Antibody design against a Streptomyces ATP-dependent DNA ligase family protein

An arginine stands at one edge of the binding site, a positive charge beside a surface rich in leucine and alanine. The target is a Streptomyces protein containing an ATP-dependent DNA ligase family domain, and the binder is an antibody Fv. Every structure and outcome here is a computed prediction, with no laboratory measurement behind it.

Target sequence: MSHETPRSLEKDGFRAQLARYADGRVQLRSRKGTDMTPSFPGIRDAALGHLPDDTTFLDGELVVWEAGRLAFERLQQRLARRGASATAGAQTWPAHLVTGVRAGS

Starting Fv: VH: QVQLQESGPGLVKPSETLSVTCTVSGGSISSGRYFWGWIRQPPGKGLEWIGSIFYSGSTVYNPSLKSRVTISVDTSKNQFSLKLSSVTAADTAVYYCARIGIEFDFDDGDSIFLWFDHWGQGTLVTVSS VL: DIQMTQSPSTLSASVGDSVTITCRASQSVSSELAWYQQKPGKAPKLLIYKASSLQSGVPSRFSGSGSGTEFTLTISSLQPDDFATYYCQQDDDLPLTFGQGTKLEIK

Predicted starting complex, target first:
Amino acid sequence: MSHETPRSLEKDGFRAQLARYADGRVQLRSRKGTDMTPSFPGIRDAALGHLPDDTTFLDGELVVWEAGRLAFERLQQRLARRGASATAGAQTWPAHLVTGVRAGS
Amino acid sequence: QVQLQESGPGLVKPSETLSVTCTVSGGSISSGRYFWGWIRQPPGKGLEWIGSIFYSGSTVYNPSLKSRVTISVDTSKNQFSLKLSSVTAADTAVYYCARIGIEFDFDDGDSIFLWFDHWGQGTLVTVSS
Amino acid sequence: DIQMTQSPSTLSASVGDSVTITCRASQSVSSELAWYQQKPGKAPKLLIYKASSLQSGVPSRFSGSGSGTEFTLTISSLQPDDFATYYCQQDDDLPLTFGQGTKLEIK
């Protein structure tokens, strides 16, 4: 992204690791080890449908797109949600795990 | 900048095993950020995906080749390899390794996007008696 | 398997022209499509991913559009460097499959 905003040039996403274990468990964790899986209620079924068995660990940037831009503030709102609020958040501000999105690489 | 380089014997006899190794530099296979793939192109023809591997050892193969193909990874050498058994003249091709970029859309549409964002230069493997 | 059919197979054009290459999928692939450029003796190079996203370092005269079963790659104001073979590739379902290619030749 060649266009800059004053507040978020370096922080347009949130680094995360996704695991699909051989036994069917799925977990999304932050760099610090925080379990973020509860904030993304559809992630288990999505991972089982699309990732190879025993995908441990897929490392990427967790992002939300809004109006053609990365919306870090919406991602922060998503991470604070659980249960029905997380489900509503997924519909309003869908999250994605991407590789190679980090600026300069 | 990531760079990929194929190596291996350029000539293989019919019924034997074709083997190619991809060496990755300027990036790490064990980072867990990418899948790693093999694609082939018969001379003057189009591209065929063979299969892909994740650094954990998980593989996915093209069903057309699955019975004859093995892809493996050696993270300590930053390499991944292709073996294709029981080859015939139809297996003569340029073999490419490539890095696979990923976007996993698990909230909207429930999809995964895959693209080959960096390729090796390719190595021709000829199957001939 | 999802079949990808490109048209035309060969396209002749002059420097400065704008051209369009079409890729049709045998079933909907939504936006799960990438475009590659390949010059003789060279590896393919990624141009477009997710139907319309431009890869870093690719000139803005390249653009992609479409969804479902019909996709286009447009090259505006052709440069000498653009004469090559172009491939589309779907990633909606395994196996990953490529179009047969479109050769863009100098007129």
């Amino acid at each position: 992204m060649s266009h800059e905003t004053p507040r978020s040039l370096e922080k347009d996403g949130f680094r995360a690791q996704l695991a699909r274990y051989a036994d069917g468990r799925v977990q999304l964790r932050s760099r610090k080890g925080t379990d973020m899986t509860p904030s993304f209620p559809g992630i288990r079924d999505a991972a089982l449908g699309h990732l190879p068995d025993d995908t441990t660990f897929l490392d990427g940037e967790l992002v939300v797109w809004e109006a053609g831009r990365l919306a870090f503030e919406r991602l922060q709102q998503r991470l604070a949600r659980r249960g029905a609020s997380a489900t509503a958040g997924a519909q309003t501000w869908p999250a994605h795990l991407v590789t190679g999105v980090r600026a300069g690489s | 900048q990531v760079q990929l380089q194929e190596s291996g014997p350029g000539l293989v006899k019919p019924s034997e095993t074709l083997s190619v190794t991809c060496t990755v530099s300027g990036g790490s296979i064990s980072s867990g950020r990418y899948f790693w793939g093999w694609i082939r192109q018969p001379p003057g023809k189009g591209l065929e995906w063979i299969g892909s591997i994740f650094y954990s050892g998980s593989t996915v193969y093209n069903p057309s080749l699955k019975s004859r193909v093995t892809i493996s990874v050696d993270t300590s050498k930053n390499q991944f390899s292709l073996k294709l058994s029981s080859v015939t003249a139809a297996d003569t091709a340029v073999y490419y390794c490539a890095r696979i970029g990923i976007e996993f859309d698990f909230d909207d549409g429930d999809s995964i996007f895959l693209w080959f964002d960096h390729w090796g230069q390719g190595t021709l493997v000829t199957v001939s008696s | 398997d999802i079949q990808m059919t490109q048209s035309p197979s060969t396209l002749s054009a002059s420097v400065g022209d704008s051209v369009t290459i079409t890729c049709r999928a045998s079933q909907s692939v939504s936006s799960e499509l990438a475009w590659y450029q390949q010059k003789p003796g060279k590896a393919p190079k990624l141009l477009i991913y997710k139907a319309s996203s431009l890869q870093s370092g690719v000139p803005s005269r390249f653009s992609g559009s479409g969804s479902g079963t019909e996709f286009t790659l447009t090259i505006s104001s052709l440069q000498p460097d653009d004469f090559a073979t172009y491939y589309c590739q779907q990633d909606d379902d395994l196996p990953l499959t490529f179009g047969q290619g479109t050769k863009l030749e100098i007129k």

Numbering runs sequentially along each chain. The arginine is target Arg78, which forms a salt bridge with heavy-chain Asp107 in CDR-H3. That loop also lays heavy-chain Phe104 and Phe106 between a target helix and strand, while CDR-H1 and CDR-H2 meet the target from Pro52 to Asp59. No light-chain residue makes steady contact. Each variant is compared with the parent sequence, the best design up to that point.

Heavy-chain S58A+D107G leaves the prediction essentially unchanged, so the parent sequence stays. In CDR-H2, alanine trades hydrogen bonds to the backbone of target Asp53 and Asp54 for packing against Pro52. Glycine gives up the Arg78 salt bridge and only grazes target Ala90 and Ala95, while heavy-chain Phe106 gains a backbone hydrogen bond to target Ala95. The lost polar contacts may be worth little, or the gains may offset them.

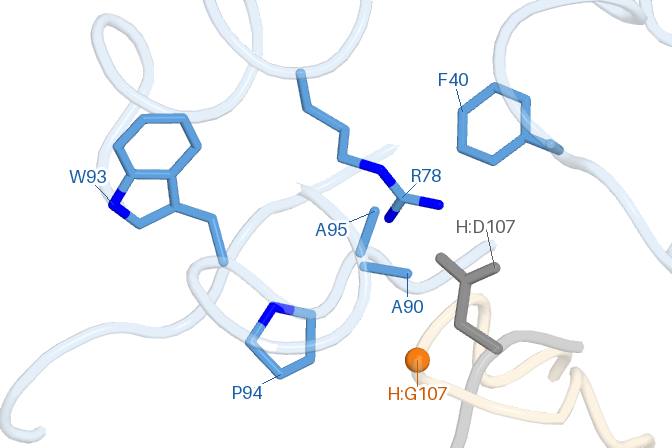
Heavy-chain D107G near target Arg78, Ala90, Pro94 and Ala95, with the old side chain gray, the new one orange and target residues blue. Each close-up shows one of several predicted models, with close polar atoms joined by dashes; a bond that most other predictions lack is treated as absent in the text.

Heavy-chain F104Y+D107N is predicted to destabilize the complex severely and is dropped. The variant has no reliable docked arrangement. In the parent sequence, heavy-chain Phe104 sits among target Leu18, Ala46, Ala47, His50 and Leu51, a mostly nonpolar pocket where a hydroxyl may lack room or a partner. Asparagine also removes the charge facing target Arg78, though the earlier tolerance of glycine there points suspicion toward the tyrosine.

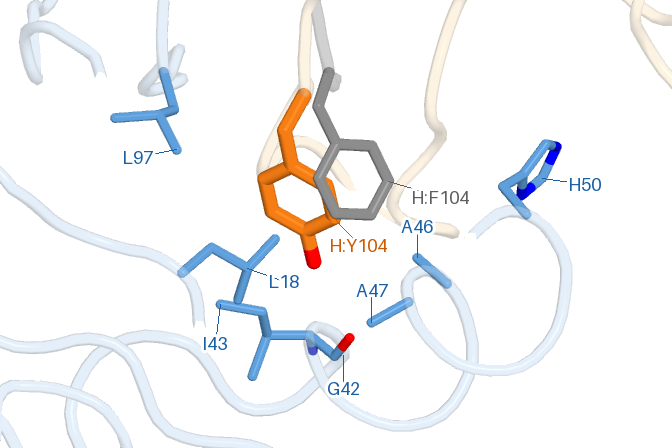
Heavy-chain F104Y with target Leu18, Ala46, Ala47, His50 and Leu97.

With heavy-chain D110A, the modelled interface improves, and the edit is carried forward. This CDR-H3 position loses its side-chain hydrogen bond to target His50 but keeps a backbone bond to it and still rests against target Ala46. A methyl group probably suits this helix face better than a carboxylate, which is costly to strip of water.

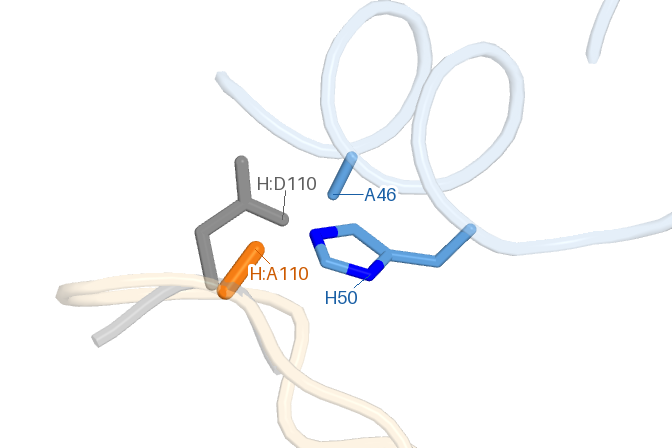
Heavy-chain D110A beside target Ala46 and His50.

Heavy-chain I102F+E103V comes out ahead in the prediction and becomes the parent sequence. Isoleucine was attached to target Thr99 through backbone hydrogen bonding. Phenylalanine keeps the backbone pairing and spreads across target Leu58, Leu97, Val98 and Thr99, and heavy-chain Phe35 now reaches target Leu58 too. Valine touches target Val98 as glutamate did, without the charge. A larger hydrophobic cluster is a plausible cause, though this variant cannot divide the credit.

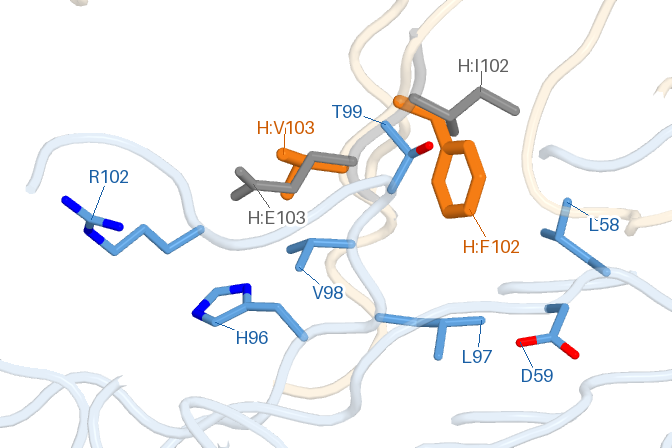
Heavy-chain I102F+E103V against target Leu58, Leu97, Val98 and Thr99.

Heavy-chain V103N+F106V is expected to hurt and is set aside. Asparagine adds a hydrogen bond to target His96. Valine at heavy-chain 106 still meets target Phe40, Ile43 and Ala95 and gains backbone bonds, but it no longer packs against Leu62, His96 or Leu97. Heavy-chain Asp107 and Ala110 also lose packing. The new bonds apparently do not make up for an underfilled pocket, although either edit could contribute.

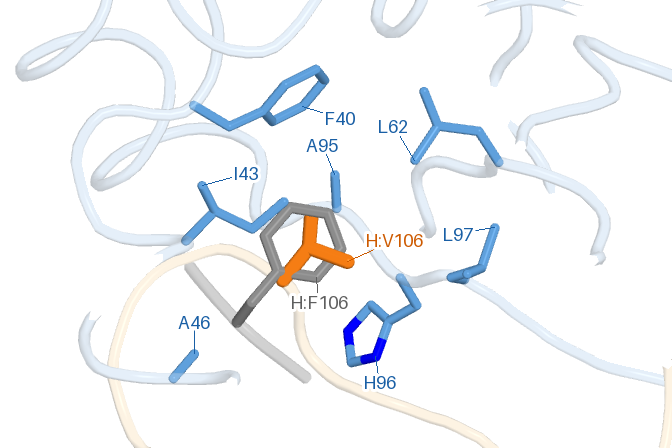
Heavy-chain F106V among target Phe40, Ile43, Leu62, Ala95 and Leu97.

Heavy-chain S30D makes no appreciable predicted difference and is not kept. Neither side chain at this CDR-H1 position holds a contact with the target, so the added charge probably faces solvent.

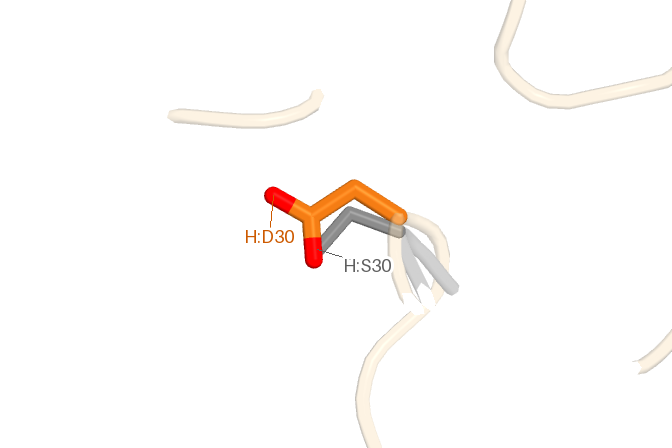
Heavy-chain S30D, with no target residue near enough to draw.

For heavy-chain Y55H+D105Q, the prediction is level, and the parent sequence stands. Histidine in CDR-H2 preserves the hydrogen bond to the backbone of target Phe57 but loses tyrosine's packing on Thr56. Glutamine lies against target His96 as aspartate did, and heavy-chain Val103 picks up contact with that histidine. Both positions seem to allow some variety among polar side chains.

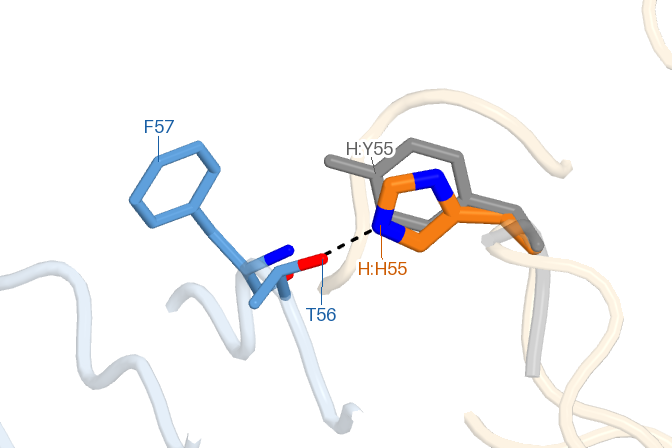
Heavy-chain Y55H next to target Thr56 and Phe57.

Heavy-chain G109S+S111G is a predicted gain, and both edits are adopted. The contacts do not explain it. Heavy-chain 109 stays clear of the target and 111 only brushes target His50, before and after. Heavy-chain Asp105 even loses its packing on target His96, and heavy-chain Ala110 its backbone bond to target His50. Moving the glycine may let CDR-H3 turn more comfortably.

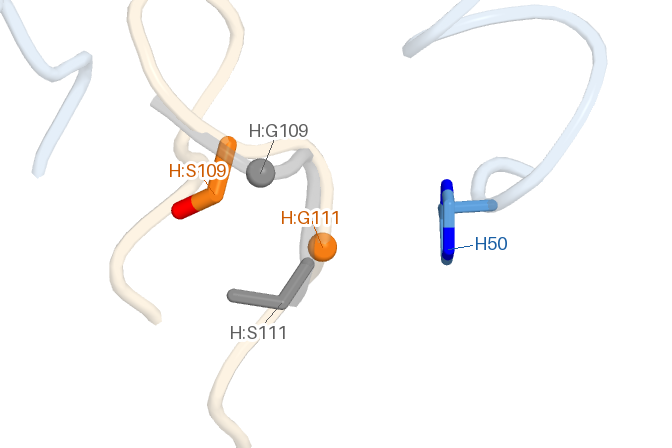
Heavy-chain G109S+S111G near target His50.

With heavy-chain G32S, the modelled interface deteriorates sharply, so glycine stays. This CDR-H1 residue pairs its backbone with target Asp59. Serine keeps that bond and presses on Asp59, and new contacts appear at heavy-chain Ser58 and Phe104. However, heavy-chain Phe35, Phe54 and Tyr55 lose their packing on target Pro52, Thr55 and Thr56, respectively. Even a small side chain here seems to shift the neighbouring loops.

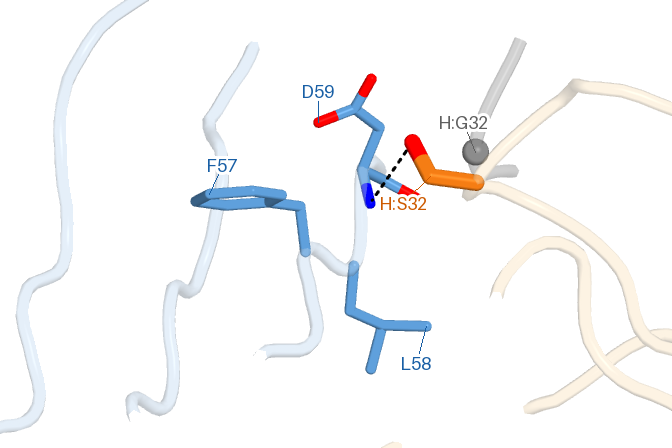
Heavy-chain G32S beside target Phe57, Leu58 and Asp59.

Heavy-chain V103S+D107R brings a large predicted loss and is discarded. No dependable binding mode emerges. Arginine would put a bulky positive group where aspartate paired with target Arg78, and serine would weaken the nonpolar contact with target Val98. Repulsion is a reasonable guess, but the edits are not separated.

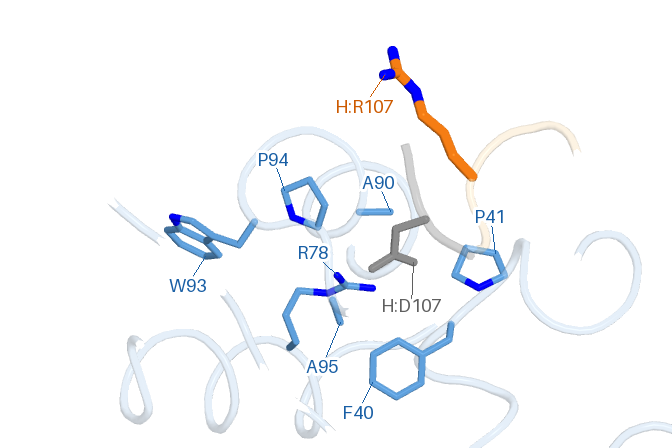
Heavy-chain D107R laid onto the parent sequence's pose, near target Arg78, Ala90, Pro94 and Ala95.

Heavy-chain F102Q+F106S comes out far behind in the prediction and is not retained. Its placement on the target is too uncertain to give contacts. Both rings packed against leucine-containing surfaces, including target Leu58, Leu62 and Leu97, so polar replacements probably remove much of the hydrophobic anchoring.

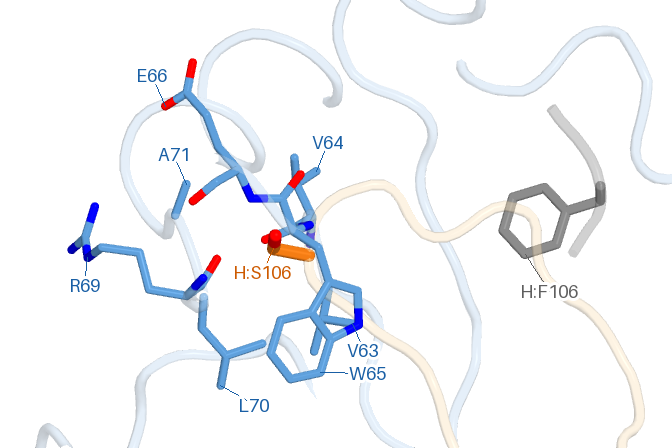
Heavy-chain F106S laid onto the parent sequence's pose, with target Val63, Val64, Trp65 and Leu70.

Heavy-chain I112L is predicted to stabilize the complex and joins the parent sequence. Isoleucine at this CDR-H3 position touched target His50, whereas leucine reaches Leu51 as well. Heavy-chain Tyr55 also gains a hydrogen bond to the backbone of target Thr56. The two side chains are the same size, so the benefit probably comes from leucine branching farther from the backbone.

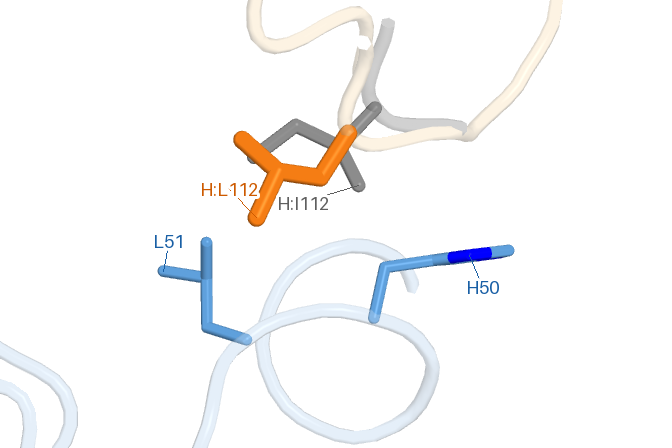
Heavy-chain I112L against target His50 and Leu51.

Heavy-chain G32S, now on the parent sequence carrying Leu112, is expected to hurt, less severely than before, and is left out. Serine keeps the backbone bond to target Asp59 and this time leans on Phe57. Heavy-chain Phe54 again loses target Thr55, and heavy-chain Tyr55 and Ser56 lose their bonds to the backbone of target Thr56 and Asp54. The repeated disturbance of CDR-H2 suggests this spot is best left without a side chain.

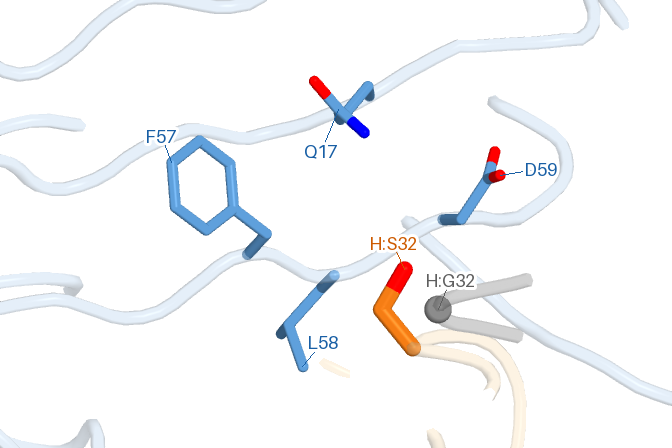
Heavy-chain G32S with target Gln17, Phe57, Leu58 and Asp59.

Heavy-chain F102L is a predicted loss, and phenylalanine remains. Leucine still touches target Leu58 and Thr99 and keeps the backbone pairing, but no longer covers Leu97 or Val98. Heavy-chain Phe35 also loses target Leu58. This single edit suggests that the ring's breadth matters, beyond simply being hydrophobic.

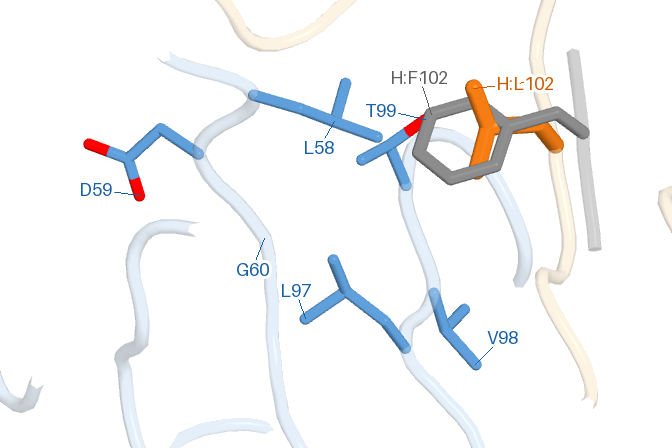
Heavy-chain F102L near target Leu58, Leu97, Val98 and Thr99.

The best design overall carries heavy-chain I102F+E103V+G109S+D110A+S111G+I112L, all in CDR-H3. It comes out far ahead of the start in the prediction, with a confidently modelled interface.

Final Fv: VH: QVQLQESGPGLVKPSETLSVTCTVSGGSISSGRYFWGWIRQPPGKGLEWIGSIFYSGSTVYNPSLKSRVTISVDTSKNQFSLKLSSVTAADTAVYYCARIGFVFDFDDSAGLFLWFDHWGQGTLVTVSS VL: DIQMTQSPSTLSASVGDSVTITCRASQSVSSELAWYQQKPGKAPKLLIYKASSLQSGVPSRFSGSGSGTEFTLTISSLQPDDFATYYCQQDDDLPLTFGQGTKLEIK

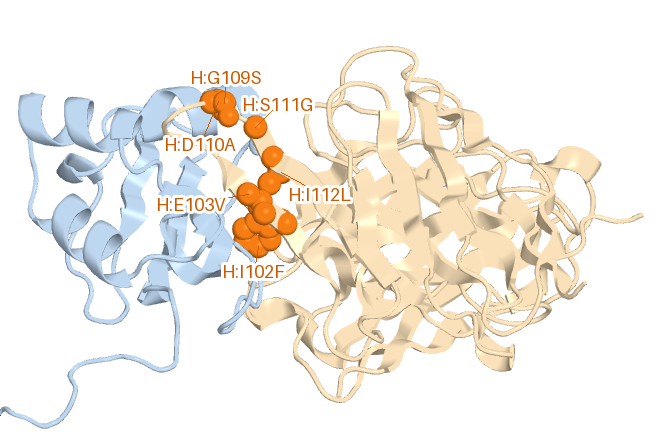
The whole final complex, with the target pale blue, the binder pale orange and side chains that differ from the start as orange spheres.

For this target, the predictions favor a hydrophobic CDR-H3 whose backbone pairs with target Leu97 and Thr99. Three heavy-chain phenylalanines appear to carry the interface: Phe102 over target Leu58, Leu97 and Val98, Phe104 between target Leu18 and the helix, and Phe106 against target Phe40, Ile43 and Leu62. Variants with smaller or more polar residues there all fall behind, though only position 102 is edited alone. Along the helix, the predictions prefer alanine at heavy-chain 110 and leucine at 112, with Ser109 and Gly111 favored as a pair. Heavy-chain Val103 is supported only alongside Phe102.

Polar contacts look more negotiable. Heavy-chain Asp107 complements target Arg78, yet a variant with glycine there holds level, as do those altering heavy-chain 30, 55, 58 and 105. The predictions argue against a side chain at heavy-chain 32, against trading aromatic packing for hydrogen bonds and, more tentatively, against a positive charge facing target Arg78.